# Mutating an antibody Fv against 5-carboxymethyl-2-hydroxymuconate isomerase

The target was 5-carboxymethyl-2-hydroxymuconate isomerase from Alphaproteobacteria: MPQADLYVTADQNIPGAEMLAAIEDVIAGFDSGAGACKGRLHVIEVYHHSHVLLRLSMLPKDYRDGDYAKELGKRLAEAIRPCGVSPCAMGVNITFDLVNYTSTPL

Starting Fv, numbered sequentially along each chain: VH: EVQLVQSGAEVKKPGASVKVSCKASGYTLQYPFTHWVRQAPGQGLEWIGGIFALLDLKVYRRKFQGRVTMTADTSTSTVYMELSSLRSEDTAVYYCARRGEGGAFSVWGQGTLVTVSS VL: DVQVTQSPSSLSASVGDRVTITCRSSQSSDYDDDDPDISWYLHKPGKAPQLLIYEAFNRASGVPDRFSGSGSGTDFTLTISSLQPEDFATYYCMQGYGLPRTFGQGTKVEIK

This is the structural model for those sequences.
């Protein structure tokens, strides 16, 4: 289950729910083995540079290598870019570290 | 609220092509996948494929690969599904849909009847 | 591709009956180990499908509480606790967050 944390500085008026849905759809279209991505938006009130950062945490798998991460990161950046307001730095950081994840119903 | 409005019914001969449109209106989501699902008479629902218009990212079910083409016009919030080399078994109601939470399809077009007959 | 098997294919019931429909999904060995991504739909001739349950357990907005979802792993159930006249329809489950998506073959609920 991918975990998406989208950090946006307060000067960016990104439509959060729509952007999170787009991130999920990019992952779903790229990786048929991906489970439901759970995304959340963080509005950053204190910052030095205008910035958008996507942190994506995924379960490690043999096919989820460096080339996989580069291509998925490229597609995610392309999906986010049209919603951003220039000038603004944008980054996508993908890690394969979701091995000790516990899910329980409320 | 998002609404999906599809083009009208079509009657086609075998070997022809059909192009069905799906226009989003109301509170339009800017980047979602638009999916296509059909139901032939007496059959269940069948997923055909989807398109993410902004990225030109398309995924087709294998059985339709080579016969289906999905395109989009983002300026009019419209996506299209074209099915070529039509056969009588392609007679169906074709729906467009968009997902909500999880993988579920929460918003559906009204459906477009495509009839393929000689 | 994921396989989704629904049972029964049809059933006959009376108003007020408790109805259960089951859905079994396969998962590829590469699929993420995650919460079930099963949704349930109601479909009547001449109408668009209607979402009833998403993420296996959650009722969609406006869906009456007589509809509930349950299950775990690969086996899921839609329950209608007290069947109403408007509930005679065909029901589908669908598996998938990743593409492609796969529907079950459907369960027709008919008046007895």
């Amino acid at each position: 289950m991918p975990q998406a944390d989208l950090y946006v500085t307060a000067d960016q008026n990104i439509p959060g729910a729509e952007m999170l849905a787009a991130i999920e759809d990019v992952i779903a279209g790229f990786d048929s083995g991906a489970g439901a991505c759970k995304g959340r938006l963080h509005v950053i009130e204190v910052y030095h540079h205008s910035h958008v950062l996507l942190r994506l945490s995924m379960l490690p798998k043999d096919y989820r290598d460096g080339d996989y991460a580069k291509e998925l990161g490229k597609r995610l950046a392309e999906a986010i870019r049209p919603c951003g307001v220039s000038p603004c730095a944008m980054g996508v950081n993908i890690t394969f570290d979701l091995v000790n994840y516990t899910s329980t119903p409320l | 609220e998002v609404q999906l409005v599809q083009s009208g019914a079509e009657v086609k001969k075998p070997g022809a092509s059909v192009k069905v449109s799906c226009k989003a209106s109301g509170y339009t989501l800017q980047y979602p996948f638009t999916h296509w699902v059909r139901q032939a008479p007496g059959q269940g629902l069948e997923w055909i494929g989807g398109i993410f218009a902004l990225l030109d990212l398309k995924v087709y079910r294998r059985k339709f690969q080579g016969r289906v083409t999905m395109t989009a016009d983002t300026s009019t919030s419209t996506v299209y599904m074209e099915l070529s080399s039509l056969r009588s078994e392609d007679t169906a109601v074709y729906y467009c849909a968009r997902r909500g939470e999880g993988g579920a399809f929460s918003v559906w077009g009204q459906g477009t009847l495509v009839t393929v007959s000689s | 591709d994921v396989q989704v098997t629904q049972s029964p294919s049809s059933l006959s019931a009376s108003v007020g009956d408790r109805v259960t429909i089951t859905c079994r999904s396969s998962q590829s060995s590469d699929y993420d180990d995650d919460d079930p991504d099963i949704s349930w739909y109601l479909h009547k001739p001449g109408k668009a499908p209607q979402l009833l349950i998403y993420e296996a357990f959650n009722r969609a907005s406006g869906v009456p509480d007589r509809f509930s979802g349950s299950g775990s792993g690969t086996d899921f159930t839609l329950t209608i606790s007290s069947l109403q006249p408007e509930d005679f329809a065909t029901y589908y489950c669908m598996q998938g967050y990743g593409l492609p998506r796969t529907f079950g073959q459907g369960t027709k609920v008919e008046i007895k």

All structures and binding effects described here were predicted by computation, and none was measured.

## 1. VH F33W and VL D32R

VH F33 lay against target D25 and G29, with a backbone hydrogen bond to D25. VL D32 formed salt bridges with target K61 and R64 and hydrogen-bonded to the backbone of M1, G33 and G35. Predicted binding was greatly reduced, and no reliable pose emerged. Arginine was probably repelled by the two basic residues, though the larger tryptophan may have contributed.

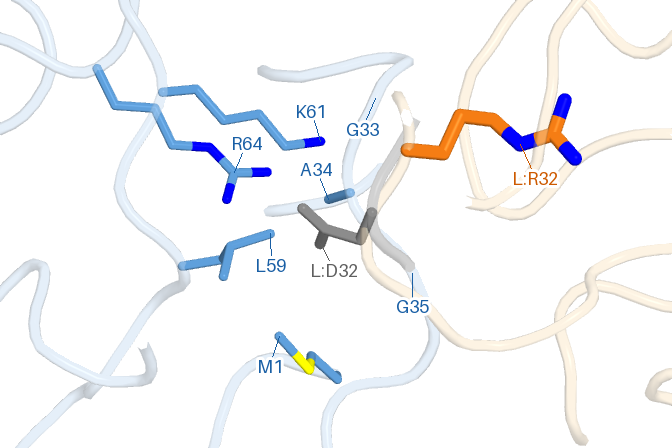
VL D32R near target G35, K61 and R64, with the old side chain gray, the new one orange and target residues blue. Only one of the repeated predictions is pictured each time, with dashes for its possible hydrogen bonds; the description keeps to bonds found in a majority of the models.

## 2. VH Y31K and VL D32I

VH Y31 had no steady target contact, while VL D32 paired with target K61 and R64. Predicted affinity decreased sharply, leaving no trustworthy complex. The added VH charge or the fit of a β-branched isoleucine in CDR-L1 could have been responsible.

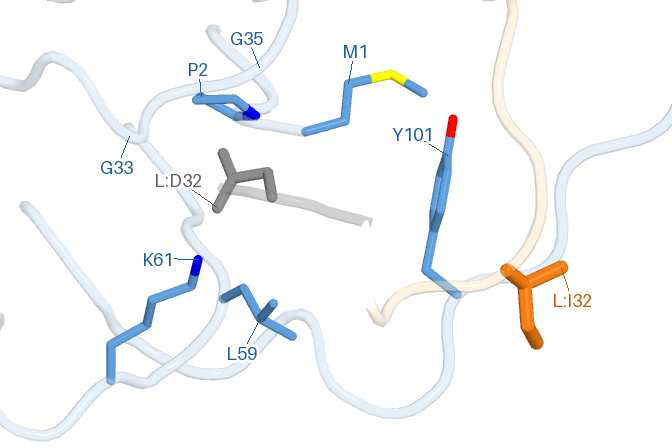
VL D32I laid onto the template's pose, near target M1, G35 and K61.

## 3. VH L55K

VH L55, in CDR-H2, rested on the target's helical residues E78 and A79. Lysine was expected to hurt badly, and the Fv could not be placed with confidence. The patch probably suited a compact hydrophobic side chain better than a charge that was costly to bury, even beside a glutamate.

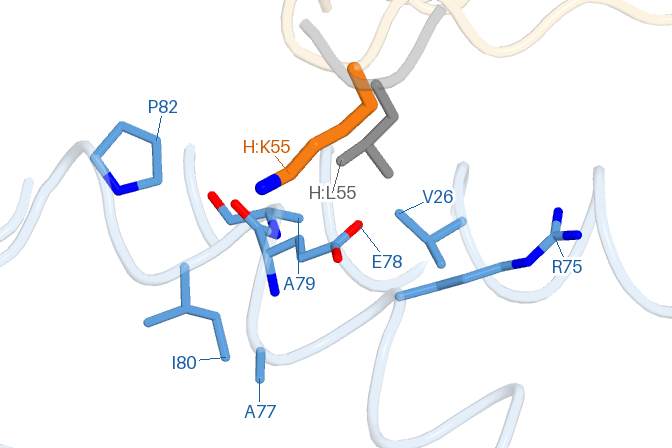
VH L55K laid onto the template's pose, near target R75, E78 and A79.

## 4. VL D32W

This mutation removed the aspartate linking the target's G33–G35 loop with K61 and R64. Predicted binding fell steeply, with no dependable pose. The indole may have been too bulky for the space between those loops.

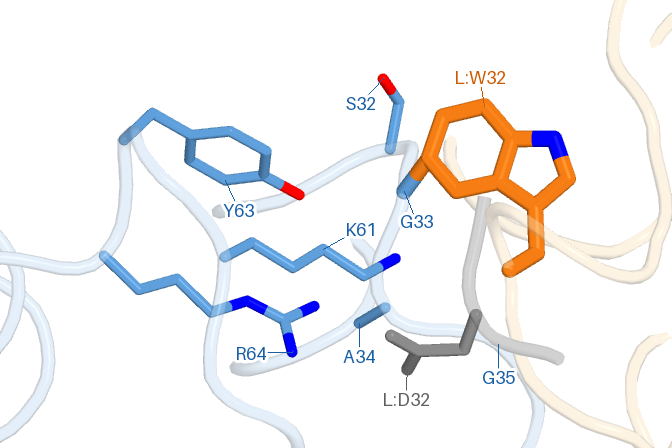
VL D32W with target G33, G35, K61 and R64.

## 5. VH L57F and VL L99I

VH L57 only grazed target G29 and R75, and VL L99 shared a main-chain hydrogen bond with target A28. Together the mutations strongly reduced predicted binding. The pose was uncertain, but β-branching might have disturbed the CDR-L3 backbone, or the phenyl ring might have crowded the interface.

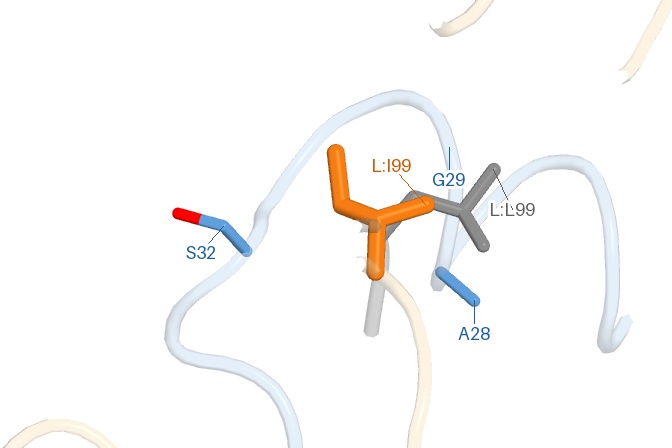
VL L99I with target A28, G29 and S32.

## 6. VL Y97I and VL L99S

In CDR-L3, VL Y97 hydrogen-bonded to the target E24 backbone and covered E24, A28 and G35–C37, while VL L99 held the target A28 backbone. A large decrease in predicted affinity followed, without a settled pose. Shrinking both side chains probably removed too much packing surface.

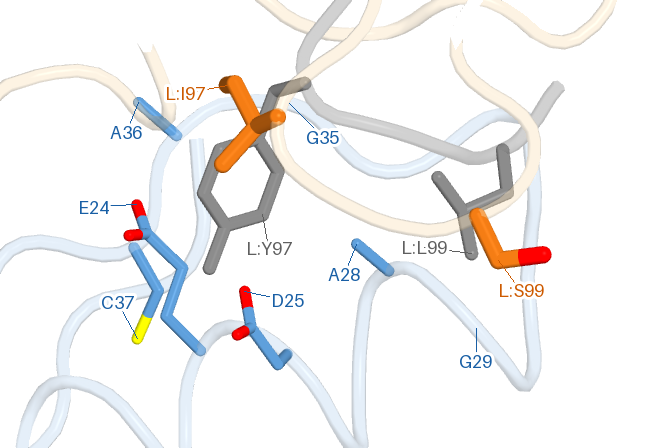
VL Y97I and L99S with target E24, A28, G29 and G35.

## 7. VH L29N and VL Y97R

VH L29 touched target E18, and VL Y97 spanned the target's E24 helix and G35 loop. Predicted binding was much reduced, and no clear binding mode appeared. Arginine may have been a poor substitute for the ring, or asparagine may have unsettled CDR-H1.

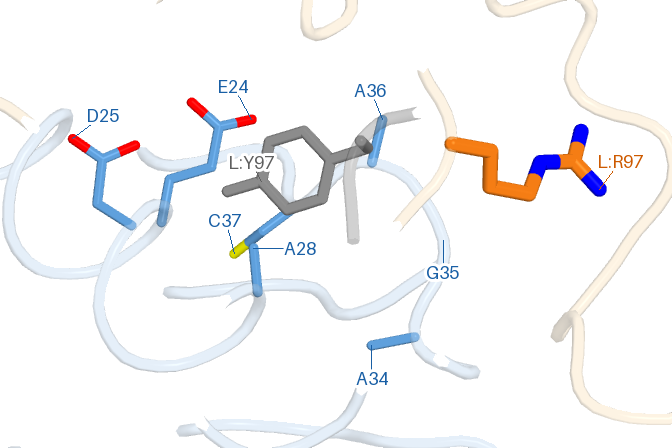
VL Y97R with target E24, A28, G35 and C37.

## 8. VH L55Y

Tyrosine replaced the leucine lying on target E78 and A79. Predicted affinity decreased greatly, with no reliable placement. Taken with the lysine result, this suggested a site with little room for anything longer than leucine.

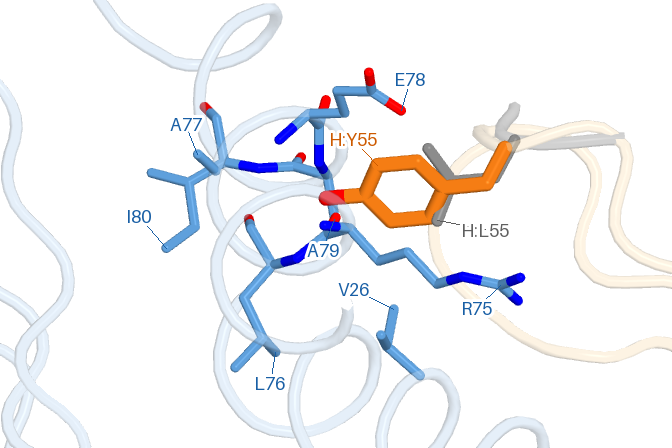
VH L55Y laid onto the template's pose, near target V26, E78 and A79.

## 9. VH T28N

VH T28, in CDR-H1, made no lasting contact with the target. Predicted binding was improved, and this design became the template. The asparagine only brushed target E18, but VH Y31 now packed against that residue. Meanwhile, VL D30 lost its contact with target Y63, and VL D32 its main-chain bond to target G33. The gain may have come from CDR-H1 settling differently, since the new side chain's own contact explained little.

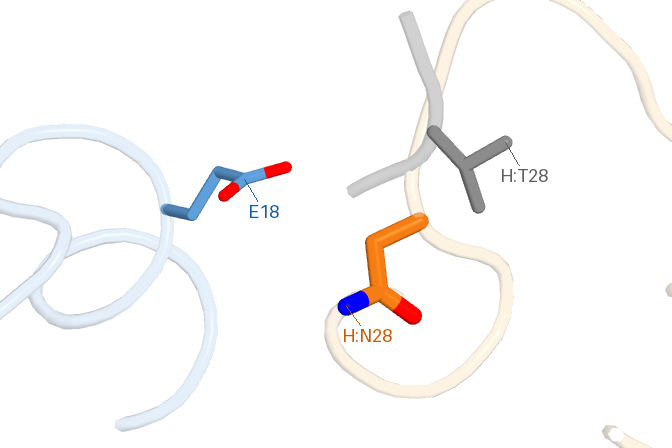
VH T28N with target E18.

## 10. VH L54F

VH L54 sat against target A79. Phenylalanine was expected to hurt severely and gave no credible pose. Both residues are hydrophobic, so size or shape was the likely problem.

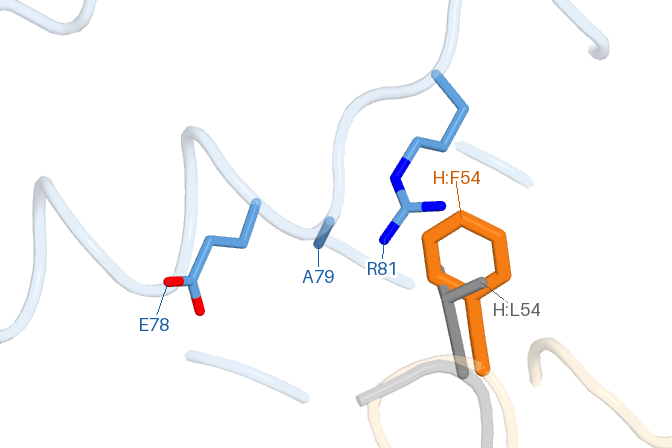
VH L54F laid onto the template's pose, near target E78, A79 and R81.

## 11. VH F33N

VH F33 covered target D25 and G29. With asparagine there, predicted binding dropped far below the template's, and the complex was unresolved. A glycine leaves a flat patch on a helix, which a phenyl ring probably covered better than a small amide could.

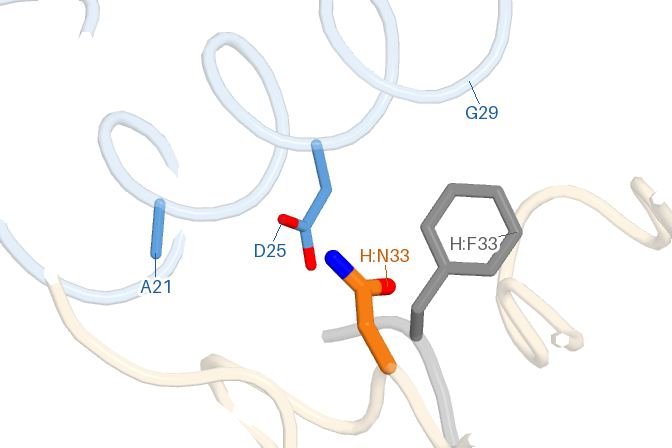
VH F33N laid onto the template's pose, near target A21, D25 and G29.

## 12. VH L57H and VL D34G

In the template, VH L57 made glancing contact with target R75, and VL D34 leaned on target S103. Predicted affinity decreased substantially. Yet the histidine packed against target G29 and hydrogen-bonded to R75, which VH L55 now touched too, while the glycine only skimmed target M1. The added contacts did not explain the loss; burying a polar ring or loosening CDR-L1 might have outweighed them.

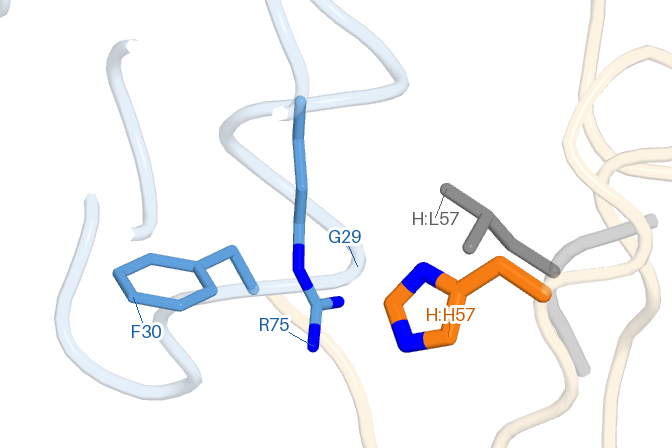
VH L57H with target G29, F30 and R75.

## 13. VH L54A and VH R99H

VH L54 contacted target A79, and VH R99, in CDR-H3, formed salt bridges with target E24 and D25. The pair heavily reduced predicted binding and left the pose undetermined. A short, mostly neutral histidine probably could not replace those bridges, and alanine offered less packing, but the effects were not separated.

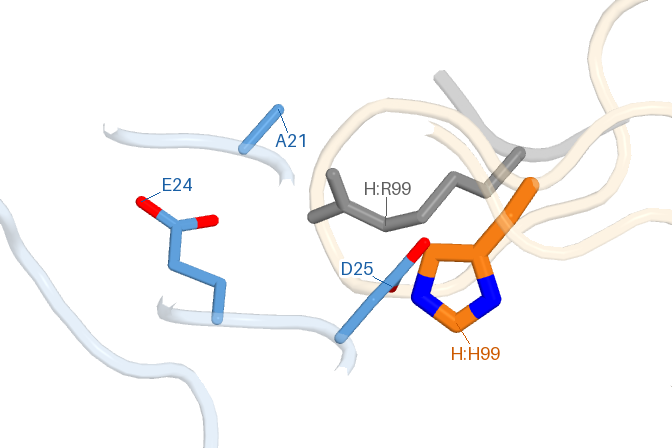
VH R99H laid onto the template's pose, near target A21, E24 and D25.

## 14. VH F33K and VL D35Y

VH F33 lay over target D25 and G29, and VL D35 touched target M1. This combination was expected to hurt greatly, and it yielded no convincing complex. Losing the VH ring was a plausible cause, as in design 11, leaving the tyrosine's effect unknown.

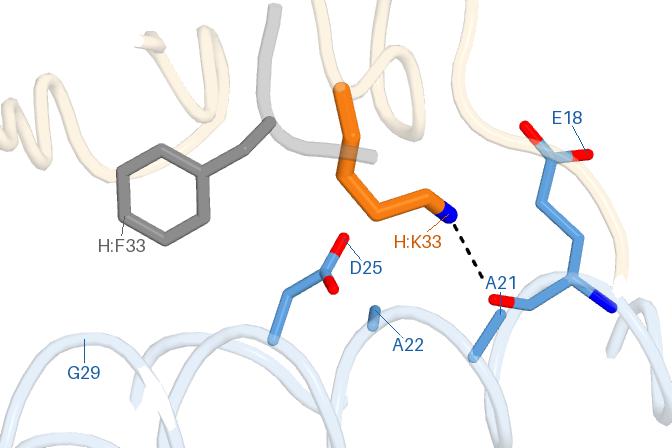
VH F33K with target A22, D25 and G29.

## 15. VH Y31D and VL G98E

VH Y31 by now packed against target P15, E18, M19 and A22, while VL G98 made a main-chain hydrogen bond with target A34. Predicted affinity fell a long way, with no firm pose. Aspartate probably sacrificed packing and repelled target E18, and glutamate may not have fitted where glycine did.

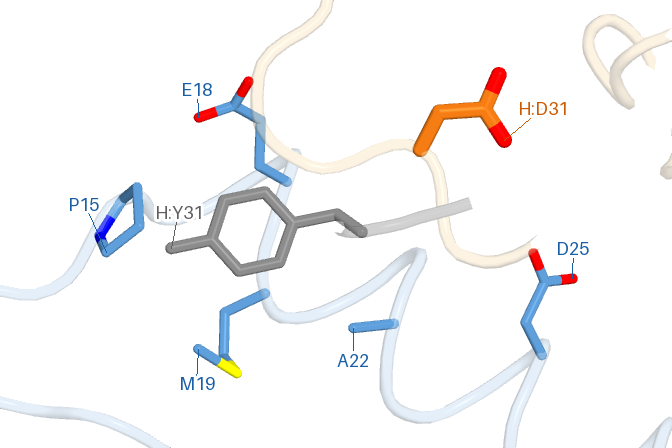
VH Y31D laid onto the template's pose, near target P15, E18, M19 and A22.

## 16. VL Y31F and VL D32L

VL Y31 touched target G33. VL D32 formed a salt bridge with target R64 and a hydrogen bond to the G35 backbone. Predicted affinity increased, and both mutations joined VH T28N in the template.

VL F31 packed against target S32, G33 and Y63, with a backbone hydrogen bond to Y63, and VL L32 made a backbone hydrogen bond with target K61. Neighboring VL D33 picked up hydrogen bonds to the target G33 and G35 backbone and contact with A34. The loop had apparently rearranged so that the next aspartate took over much of the old one's role.

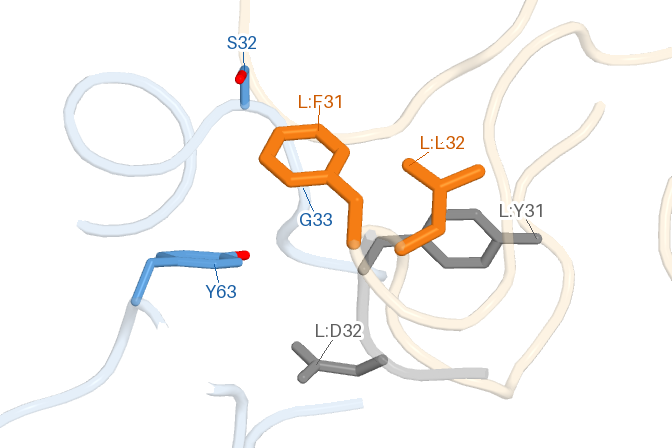
VL Y31F and D32L with target S32, G33 and Y63, the old binder laid onto the new pose.

## 17. VH F33D and VH L55R

VH F33 still covered target D25 and G29, and VH L55 target E78 and A79. Predicted binding was drastically reduced, with no reliable arrangement of the partners. Both packing sites probably tolerated charge poorly, and the aspartate would also have faced target D25.

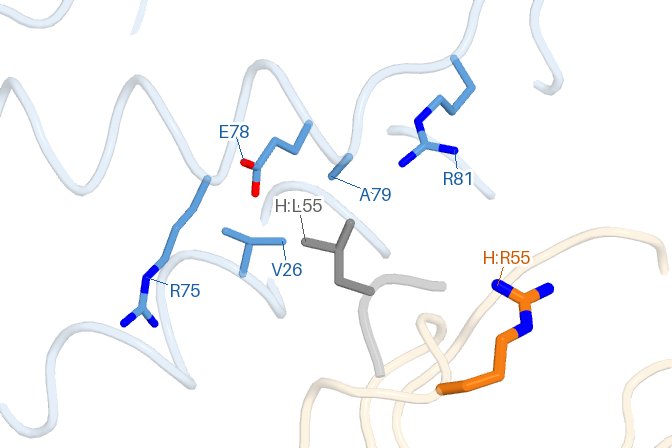
VH L55R laid onto the template's pose, near target R75, E78 and A79.

## 18. VL L32D

VL L32, which had a backbone hydrogen bond with target K61, reverted to aspartate while VL F31 stayed. Predicted affinity decreased sharply, even though the aspartate formed salt bridges with target K61 and R64. VH L55, VH L57 and VL D35 also gained contacts, with target R75, G29 and S103 respectively.

However, VL F31 lost its packing on target S32 and Y63, and VL D33 lost its main-chain bond to target G33. Leucine therefore mattered in this background, probably by supporting a loop arrangement worth more than the salt bridges.

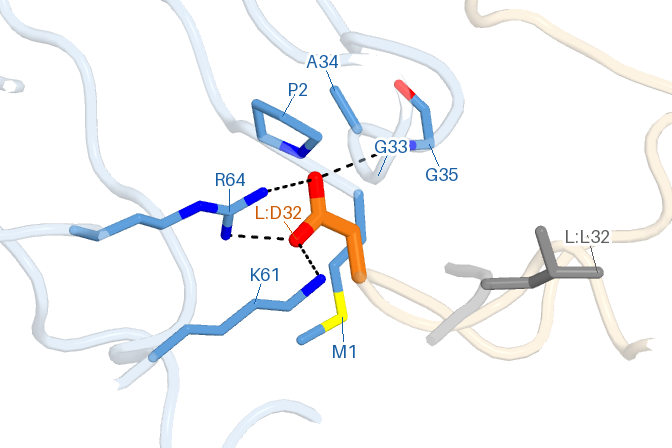
VL L32D with target G33, G35, K61 and R64, the old binder laid onto the new pose.

## The best design and what the predictions favored

Design 16, carrying VH T28N, VL Y31F and VL D32L, was best overall. Its predicted binding was greatly improved over the start, and its interface was modelled with moderate confidence.

Final sequence: VH: EVQLVQSGAEVKKPGASVKVSCKASGYNLQYPFTHWVRQAPGQGLEWIGGIFALLDLKVYRRKFQGRVTMTADTSTSTVYMELSSLRSEDTAVYYCARRGEGGAFSVWGQGTLVTVSS VL: DVQVTQSPSSLSASVGDRVTITCRSSQSSDFLDDDPDISWYLHKPGKAPQLLIYEAFNRASGVPDRFSGSGSGTDFTLTISSLQPEDFATYYCMQGYGLPRTFGQGTKVEIK

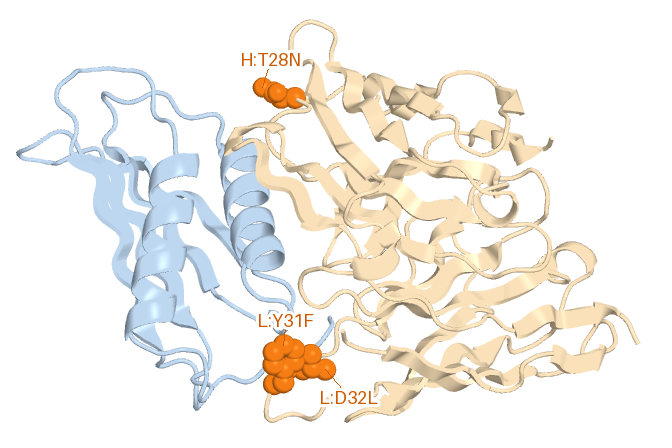
The final complex, with the target pale blue, the binder pale orange and side chains that differ from the start as orange spheres.

Against the target's helices, the predictions favored well-fitted hydrophobic packing: aromatic rings at VH 31, 33 and 52 along target E18–G29, and leucines at VH 54 and 55 by target A79. VH R99 supplied a positive charge for target E24 and D25, and asparagine was preferred to threonine at VH 28.

Against the target's loops, they favored VL F31 together with L32, leaving VL D33 to engage the target's G33–G35 backbone and R64. VL Y97 provided aromatic packing, VL G98 and L99 provided main-chain hydrogen bonds, and VL E55 paired with target K38, although none of these four was tested alone.

The clearest things to avoid were larger rings at VH 54 or 55, positive charge at VH 55, a small polar residue at VH 33 and tryptophan at VL 32. With VL F31 in place, the predictions also disfavored aspartate at VL 32, despite the salt bridges it offered.